# An antibody Fv against a DUF473 domain-containing protein

An arginine on a β-strand stood out at this site on the target, a DUF473 domain-containing protein. It offered a positive charge on a surface that also presented a helical glutamate, a pair of aspartates and stretches of exposed backbone.

Target sequence: MKIAAITGLTQESLQDLRRRRIRTFEIRSAHNLQAFSEIGPGDKVFLTDVALPDLVPGLCGCIAMVKGVDIRMHRMTYTTQSNIEERETLSGRIQLILHSTGKVRDVYPVEVYKPIYVDAIEVAMCEAR

Starting Fv: VH: EVQLVESGGGLVQPGGSLRLSCAASGFTISDAKMHWVRQAPGKGLEWVASINPNYDYISYADSVKGRFTISADTSKNTAYLQMNSLRAEDTAVYYCARTPYSGDDGDNPHPGMDYWGQGTLVTVSS VL: DIQMTQSPSSLSASVGDRVTITCRASQSVYEYLAWYQQKPGKAPKLLIYSASTLQSGVPSRFSGSRSGTDFTLTISSLQPEDFATYYCQQSRDPYTFGQGTKVEIK

Backbone model:
């Protein structure tokens, strides 16, 4: 199945999803936030702790179903030595329900400003190489 | 401005107990993961325990499981290490360290331990 | 359990030399590796995280690289203040330090 990948997740966030079966993730990376433009409730996503450069066929991960998606902008203010500066920071919140264990069969060509897509299969058991 | 101050080290007999404290300032510990790392005299660094206070997610090295307990009190901005059933091989300088939390995937989901305390000495001797 | 094997255990070099320290993981840790410097009687100091990213305030003579499960810390021109012990540390699952490399300046 062709699904968006969410990469570089912390081990503790993935372990918490496995334990609780449902979890809201806070997503701040630009490449993962791009997935939010093309995913919504009912879609599946591939989750991994692996950074994007190491996303290759044979990789094991989680397949989760999207329950909800929300994008927020936070305006941050800090004092520098000479003035006050504001910086806008985007974050996305995605509520995910654990669906199955998955394995990457192929990685689709990376396109600028597009989600990272993988061809994933569901497996009963997967060992990382 | 970020500062970590360990306290509670000292001399203790084998089988005894100590509680270490790590008081943080310049940041809120709920915005970080907190770690204990020890170093026996003349030896290398050994990770001991970690806590993410937001998720109450805790991990331990195999060498201390069942004997040590890490905890955090966000109202006091302090992390703790309760050490029970102490052994001679637990003799070390104990460092408190943090890694910043930057979301579940952030630009740096595996940041290094960027701030360390100066350590507190625990000596387990009969 | 991920073991980090660091080499050499010690080395001696002159000011101005290029120094390399190697760390090998027993299994893939991806980019989740940090390098620390520790001087006698002091706490460790973070030099590099995510295998190759320089921590703020660290001199540019320090660099890190990855080739598979092999990681290298390089000091391009050794300075007198670089006399220290260096540790690698994986953070994929959960945390493991290498045994350390002592750098002595002749």
């Amino acid at each position: 199945m062709k699904i968006a990948a969410i990469t570089g997740l912390t081990q503790e966030s993935l372990q918490d999803l496995r334990r609780r079966r449902i979890r809201t993730f806070e997503i701040r990376s630009a490449h993962n936030l791009q997935a939010f433009s093309e995913i919504g409730p009912g879609d599946k996503v591939f989750l991994t702790d692996v950074a994007l450069p190491d996303l290759v066929p044979g990789l094991c991960g989680c397949i989760a179903m999207v329950k909800g998606v929300d994008i927020r902008m936070h305006r941050m203010t800090y004092t520098t030595q000479s003035n006050i500066e504001e910086r806008e920071t985007l974050s996305g919140r995605i509520q995910l329900i654990l669906h199955s264990t998955g394995k990457v069969r192929d990685v689709y060509p990376v396109e600028v400003y597009k989600p990272i897509y993988v061809d994933a299969i569901e497996v009963a058991m997967c060992e990382a190489r | 401005e970020v500062q970590l101050v360990e306290s509670g080290g000292g001399l203790v007999q084998p089988g005894g107990s100590l509680r270490l404290s790590c008081a943080a300032s310049g940041f809120t510990i709920s915005d970080a993961k907190m770690h204990w790392v020890r170093q026996a005299p003349g030896k290398g660094l050994e990770w001991v325990a970690s806590i993410n206070p937001n998720y109450d997610y805790i991990s331990y090295a195999d060498s201390v499981k069942g004997r040590f307990t890490i905890s955090a009190d966000t109202s006091k901005n302090t992390a703790y290490l309760q050490m029970n059933s102490l052994r001679a091989e637990d003799t070390a300088v104990y460092y408190c360290a943090r890694t910043p939390y930057s979301g579940d995937d952030g630009d740096n989901p595996h940041p290094g331990m960027d701030y360390w305390g100066q350590g507190t000495l625990v000596t387990v001797s009969s | 359990d991920i073991q980090m094997t660091q080499s050499p255990s010690s080395l001696s070099a002159s000011v101005g030399d290029r120094v390399t320290i190697t760390c090998r993981a027993s299994q893939s840790v991806y980019e989740y590796l940090a390098w620390y410097q520790q001087k006698p009687g002091k706490a460790p100091k973070l030099l590099i995280y995510s295998a190759s990213t320089l921590q703020s305030g660290v001199p540019s003579r320090f660099s890190g690289s990855r080739s598979g499960t092999d990681f290298t810390l390089t000091i391009s021109s050794l300075q007198p203040e670089d006399f220290a012990t260096y540790y690698c540390q994986q953070s994929r699952d959960p945390y493991t330090f290498g045994q350390g490399t002592k750098v002595e300046i002749k």

Every structure and every effect on binding described here came from a computational prediction, with nothing measured. Residues are numbered sequentially along each chain rather than by an antibody scheme. Binder residues are marked VH or VL, and all others belong to the target.

## The CDR-H3 aspartates and the edge of CDR-L1

The first variant put leucine in place of VH Tyr57, methionine in place of VH Asp104 and tryptophan in place of VH Asp105, and it ranked worse than its parent, the starting design. In the parent, VH Tyr57 of CDR-H2 lay against Glu12 and hydrogen-bonded to Gln15. In CDR-H3, VH Asp104 formed a salt bridge with Arg23, while VH Asp105 hydrogen-bonded to Ser29, Asn32 and the backbone of Arg28 and Ser29. The variant could not be placed reliably. Trading polar partners for hydrophobic bulk may have been costly, but no single mutation could be blamed.

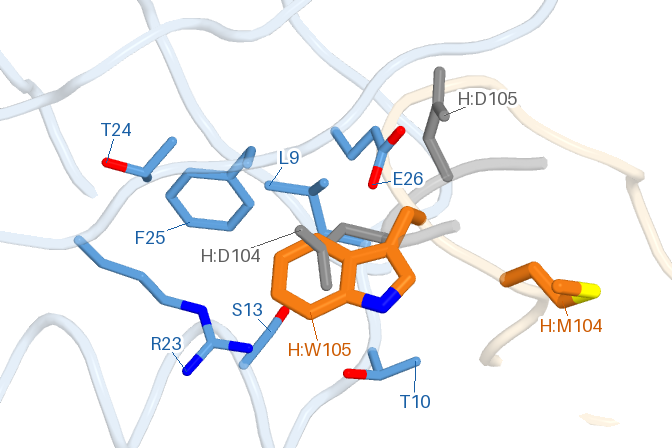
Methionine at VH 104 and tryptophan at VH 105 are shown near Thr10, Arg23 and Glu26, with old side chains gray, new ones orange and target residues blue. Here and below, any dashes link polar atoms that lie close in one sampled model; only those that persist from model to model count as bonds in the text.

Lysine in place of VH Asp104 gave a poorer predicted binder. Besides pairing with Arg23, the aspartate had rested against Ser13 and Phe25 and made backbone hydrogen bonds with Thr10 and Glu26. No dependable pose emerged for the lysine, though repulsion from Arg23 was a reasonable suspect.

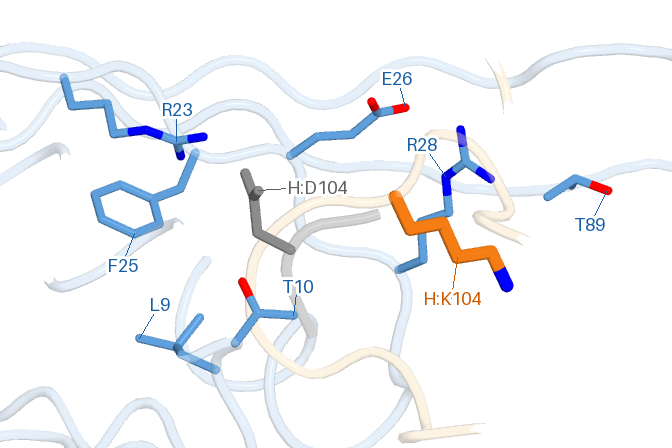
Lysine in place of VH Asp104 is laid onto the parent's pose near Thr10, Arg23, Phe25 and Glu26.

With phenylalanine in place of VL Tyr30, the design ranked about the same, and the parent was retained. This CDR-L1 ring still met Val50 but no longer reached Asp54, suggesting that the hydroxyl added little.

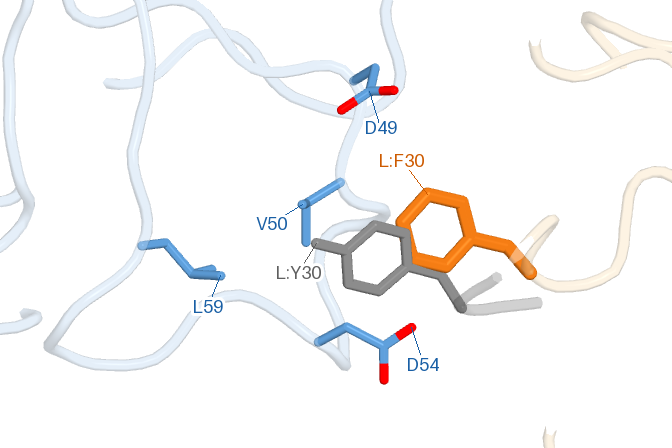
Phenylalanine in place of VL Tyr30 appears with Asp49, Val50, Asp54 and Leu59.

Tyrosine in place of VH Asp105 was expected to help, and this variant became the parent. The aspartate's hydrogen bonds and its contact with Ile27 gave way to a ring that only grazed Gly8 and Ser29. The pose shifted: VH Tyr55 reached Ser13, while VH Asp104 left Ser13 and Phe25 for Leu9 and bonded to the Thr10 backbone through its side chain instead of its main chain. The tyrosine's own contacts did not explain the gain.

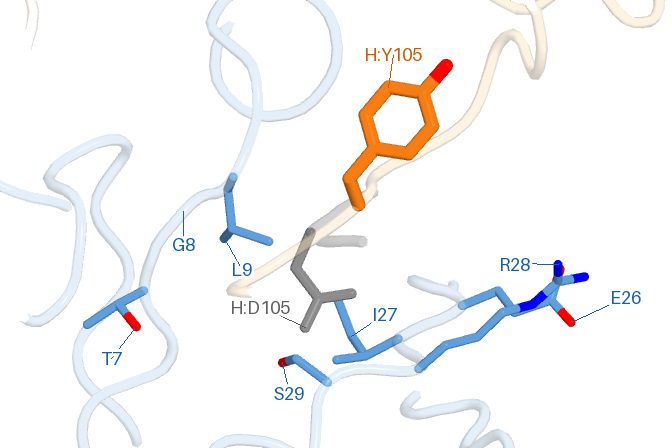
Tyrosine in place of VH Asp105 is shown with Gly8, Ile27, Arg28 and Ser29.

## The VH loops around Glu12

Tyrosine in place of VH Pro100 ranked far worse. This CDR-H3 proline had made no consistent contact with the target, yet without it the Fv had no trustworthy placement. Proline restricts the backbone, so it may have shaped the loop, or the larger ring may not have fitted.

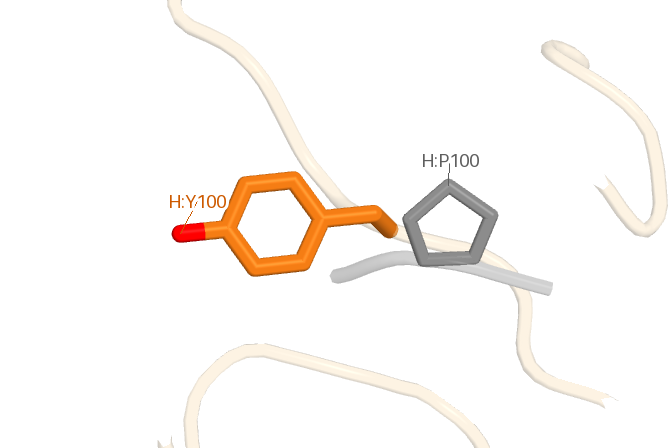
Tyrosine in place of VH Pro100 is shown with no target residue near enough to draw.

The next variant combined arginine in place of VH Lys33, aspartate back in place of VH Tyr105 and serine in place of VH Gly106, and it was a better predicted binder. VH Arg33 in CDR-H1 kept the salt bridge to Glu12, VH Ser106 kept the backbone hydrogen bond to Gly8, and VH Asp105 recovered its network around Ser29.

The pose moved again. VH Asn52 met Glu12, VH Tyr57 met Gln11, and the VH Gly103 backbone bonded to Thr10, while VH Tyr55 left Ser13 and Arg23 and VH Asp104 left Leu9. Credit could not be divided among the three mutations, and all passed into the new parent.

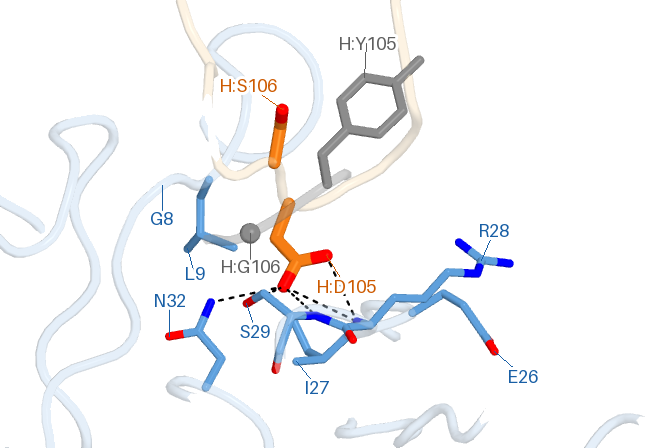
Aspartate at VH 105 and serine at VH 106 appear with Gly8, Ile27, Arg28, Ser29 and Asn32.

Tryptophan in place of VH Tyr55 was expected to hurt. The larger CDR-H2 ring kept the contact with Glu12 and added Arg23, but the VH Asp104 backbone lost a hydrogen bond to Ser13, and VH His110 lost touch with Gln11. A local gain may thus have been paid for in a neighbouring loop.

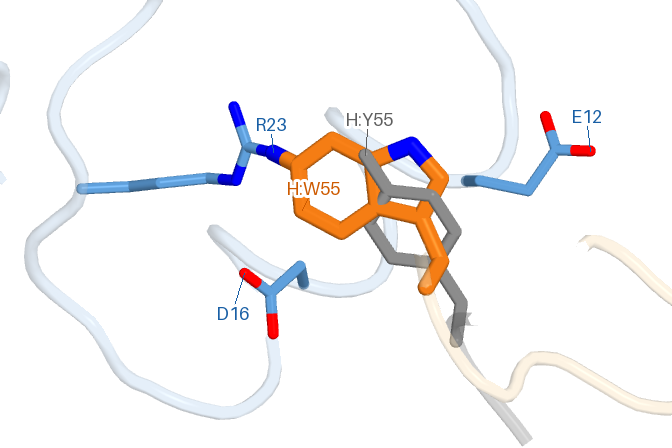
Tryptophan in place of VH Tyr55 is shown beside Glu12, Asp16 and Arg23.

## The Asp49 and Asp54 patch and the Arg23 strand

Isoleucine in place of VH Asn108, glycine in place of VH His110 and alanine in place of VL Glu31 together made a far poorer predicted binder. In the parent, VH Asn108 had no lasting target contact, VH His110 touched Gln11 and hydrogen-bonded to Asp49, and VL Glu31 sat near the like-charged Asp54. The variant's pose was uncertain. Any relief from removing that charge may have been outweighed by the changes in CDR-H3.

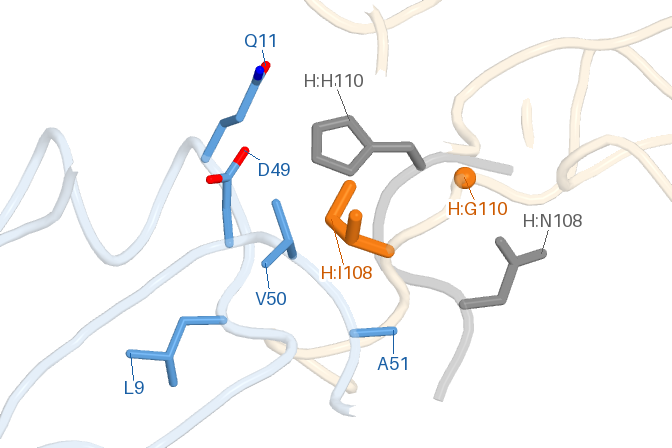
Isoleucine at VH 108 and glycine at VH 110 are laid onto the parent's pose near Gln11, Asp49 and Ala51.

Serine in place of VL Glu31 ranked better and was carried forward. Where two carboxylates had been close, a small neutral residue now hydrogen-bonded to Asp54, and the adjacent VL Tyr32 gained a hydrogen bond to the same aspartate. The benefit probably came from exchanging repulsion for a well-placed donor.

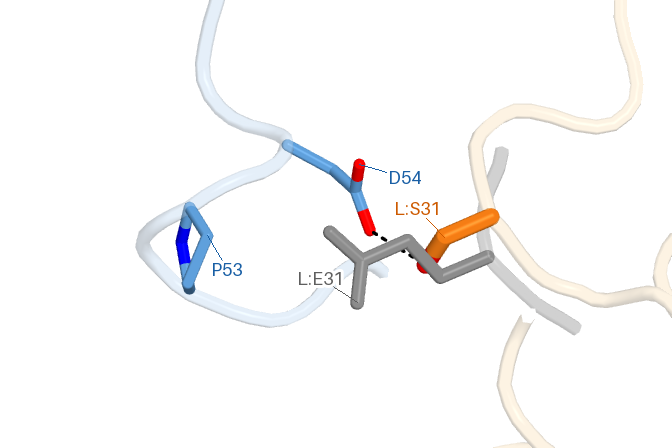
Serine in place of VL Glu31 appears beside Pro53 and Asp54.

The variant with valine in place of VL Arg92 was expected to be a weaker binder than this new parent. The CDR-L3 arginine's salt bridge to Asp49 disappeared. Backbone hydrogen bonds formed from the valine to Gln11 and from VL Ser31 to Asp54, but they apparently did not make up for the charge pair.

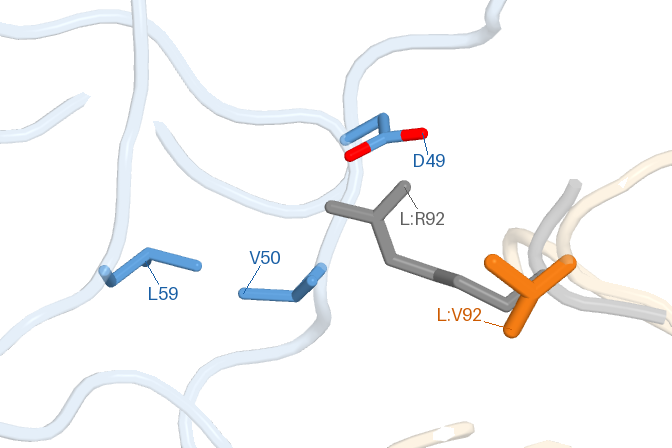
Valine in place of VL Arg92 is shown with Asp49, Val50 and Leu59.

Threonine in place of VH Asp104 ranked worse. It leaned on Arg28, giving up the Arg23 salt bridge and the contacts with Thr10, Ser13, Phe25 and Glu26. Gains elsewhere included a salt bridge from VH Asp56 to Arg19, while VL Tyr32 lost its bond to Asp54. Together with the lysine result, this suggested that the position favored a negative charge.

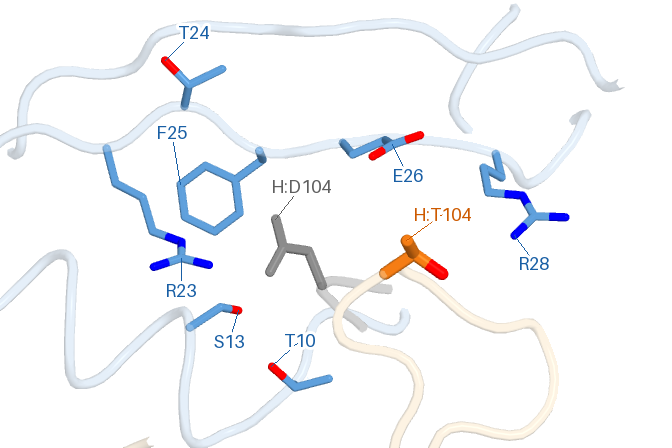
Threonine in place of VH Asp104 appears with Thr10, Arg23, Phe25, Glu26 and Arg28.

Aspartate in place of VH Asn54, glutamate in place of VL Ser31 and histidine in place of VL Tyr32 were jointly expected to hurt a great deal. VH position 54 had no stable target contact either way. VL Glu31 reached Ala51 but again brought a negative charge near Asp54. VL His32 engaged Asp49, abandoning the tyrosine's contacts with Val50, Ala51 and Asp54, and VH His110 lost a hydrogen bond to Asp49. Renewed repulsion probably contributed, although its share was not isolated.

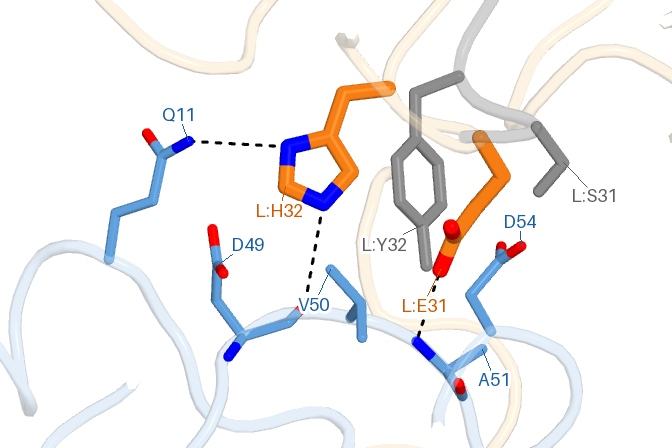
Glutamate at VL 31 and histidine at VL 32 are shown with Asp49, Val50, Ala51 and Asp54.

Glutamine in place of VL Ser31 produced a poorer predicted binder. It merely brushed Ala51 and Asp54, the hydrogen bonds from VL positions 31 and 32 to Asp54 vanished, and VH Pro109 parted from Ala51. Neutrality alone seemed insufficient, and serine's short reach probably mattered too.

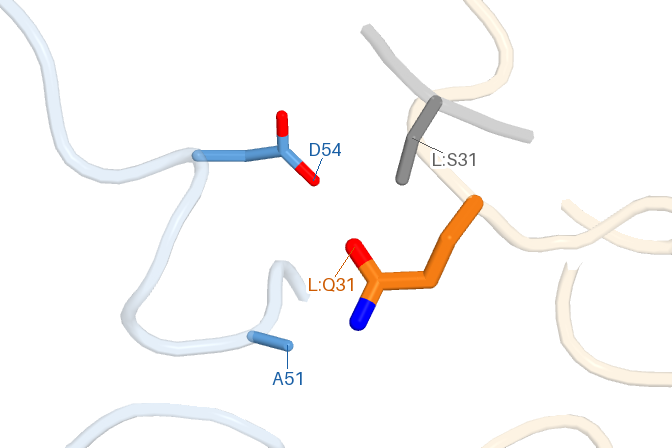
Glutamine in place of VL Ser31 appears beside Ala51 and Asp54.

## CDR-H3 along the target backbone

Aspartate in place of VH Ser106 ranked far worse. The backbone bond to Gly8 was replaced by backbone bonds to Thr10 and Glu26, packing against Ser13 and Phe25, and a salt bridge to Arg23. Attractive as these looked, they lay in the site that VH Asp104 had occupied in the parent. The loop may have slipped out of register, at a cost that the contacts alone did not reveal.

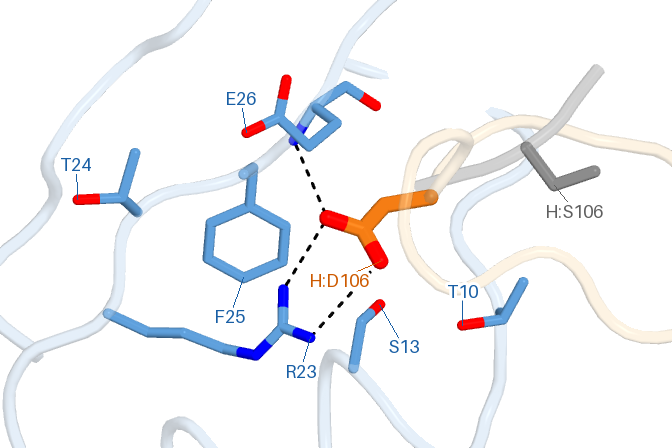
Aspartate in place of VH Ser106 is shown near Thr10, Arg23 and Glu26, with the parent laid onto the new pose.

With valine in place of VH Asp105, the Fv was expected to be a much weaker binder. Valine rested against Arg28 without the hydrogen bonds around Ser29 and Asn32, and VH Pro109 lost Ala51. Lost bonds could not be the whole explanation, since tyrosine had also given them up and improved an earlier parent. Perhaps tyrosine allowed a compensating pose that the β-branched valine, in this background, did not.

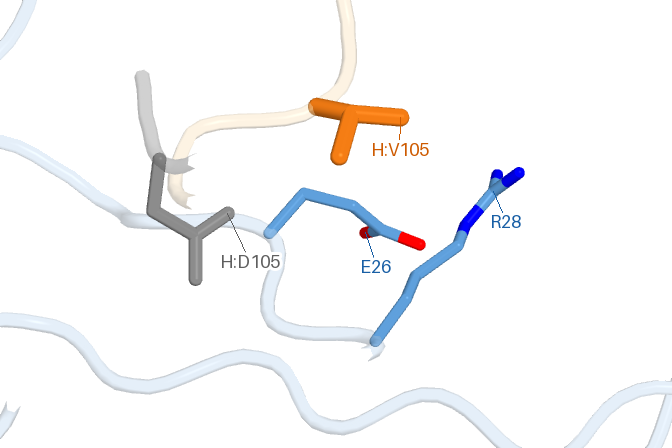
Valine in place of VH Asp105 appears near Glu26 and Arg28, with the parent laid onto the new pose.

Leucine in place of VH His110 made a far poorer predicted binder. Histidine had lain against Gln11 and hydrogen-bonded to both the side chain and the backbone of Asp49. Leucine held no steady contact, and VL Tyr32 switched its bond from Asp54 to the Asp49 backbone. Similar bulk without polar atoms apparently could not serve here.

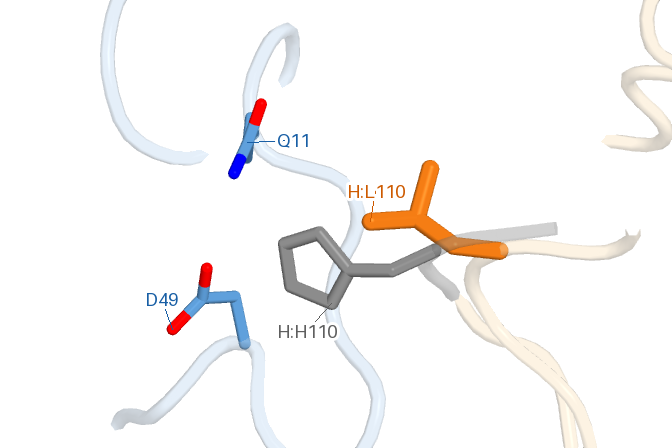
Leucine in place of VH His110 is shown with Gln11 and Asp49.

## The whole interface

The best design carried arginine in place of VH Lys33, serine in place of VH Gly106 and serine in place of VL Glu31. It ranked far better than the start, and its interface was predicted with confidence.

Final Fv: VH: EVQLVESGGGLVQPGGSLRLSCAASGFTISDARMHWVRQAPGKGLEWVASINPNYDYISYADSVKGRFTISADTSKNTAYLQMNSLRAEDTAVYYCARTPYSGDDSDNPHPGMDYWGQGTLVTVSS VL: DIQMTQSPSSLSASVGDRVTITCRASQSVYSYLAWYQQKPGKAPKLLIYSASTLQSGVPSRFSGSRSGTDFTLTISSLQPEDFATYYCQQSRDPYTFGQGTKVEIK

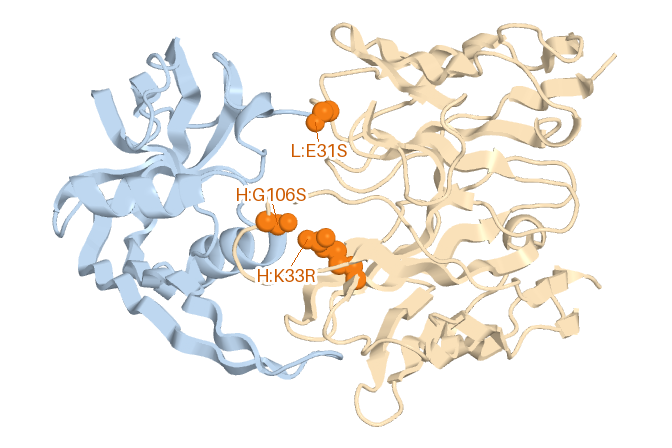
The final complex is shown with the target pale blue, the binder pale orange and the side chains that differ from the start as orange spheres.

The predictions favored a binder that answered the target's charges: aspartate at VH 104 for Arg23, arginine at VL 92 for Asp49, and a basic residue at VH 33 for Glu12, where arginine was never tested alone against lysine. Asp54, also paired with the framework's VL Arg66, was best served by a short neutral donor at VL 31 beside VL Tyr32. In CDR-H3 they favored proline at VH 100, histidine at VH 110 and a small uncharged residue at VH 106 against Gly8. Aspartate at VH 105 suited the final pose, though tyrosine suited another. Tyrosines covered Glu12 and Val50, and phenylalanine did about as well at VL 30.

The predictions disfavored an acidic or long side chain at VL 31, an extra aspartate at VH 106, lysine or threonine at VH 104, a larger ring at VH 55, and aliphatic replacements for the polar residues at VH 105, VH 110 and VL 92.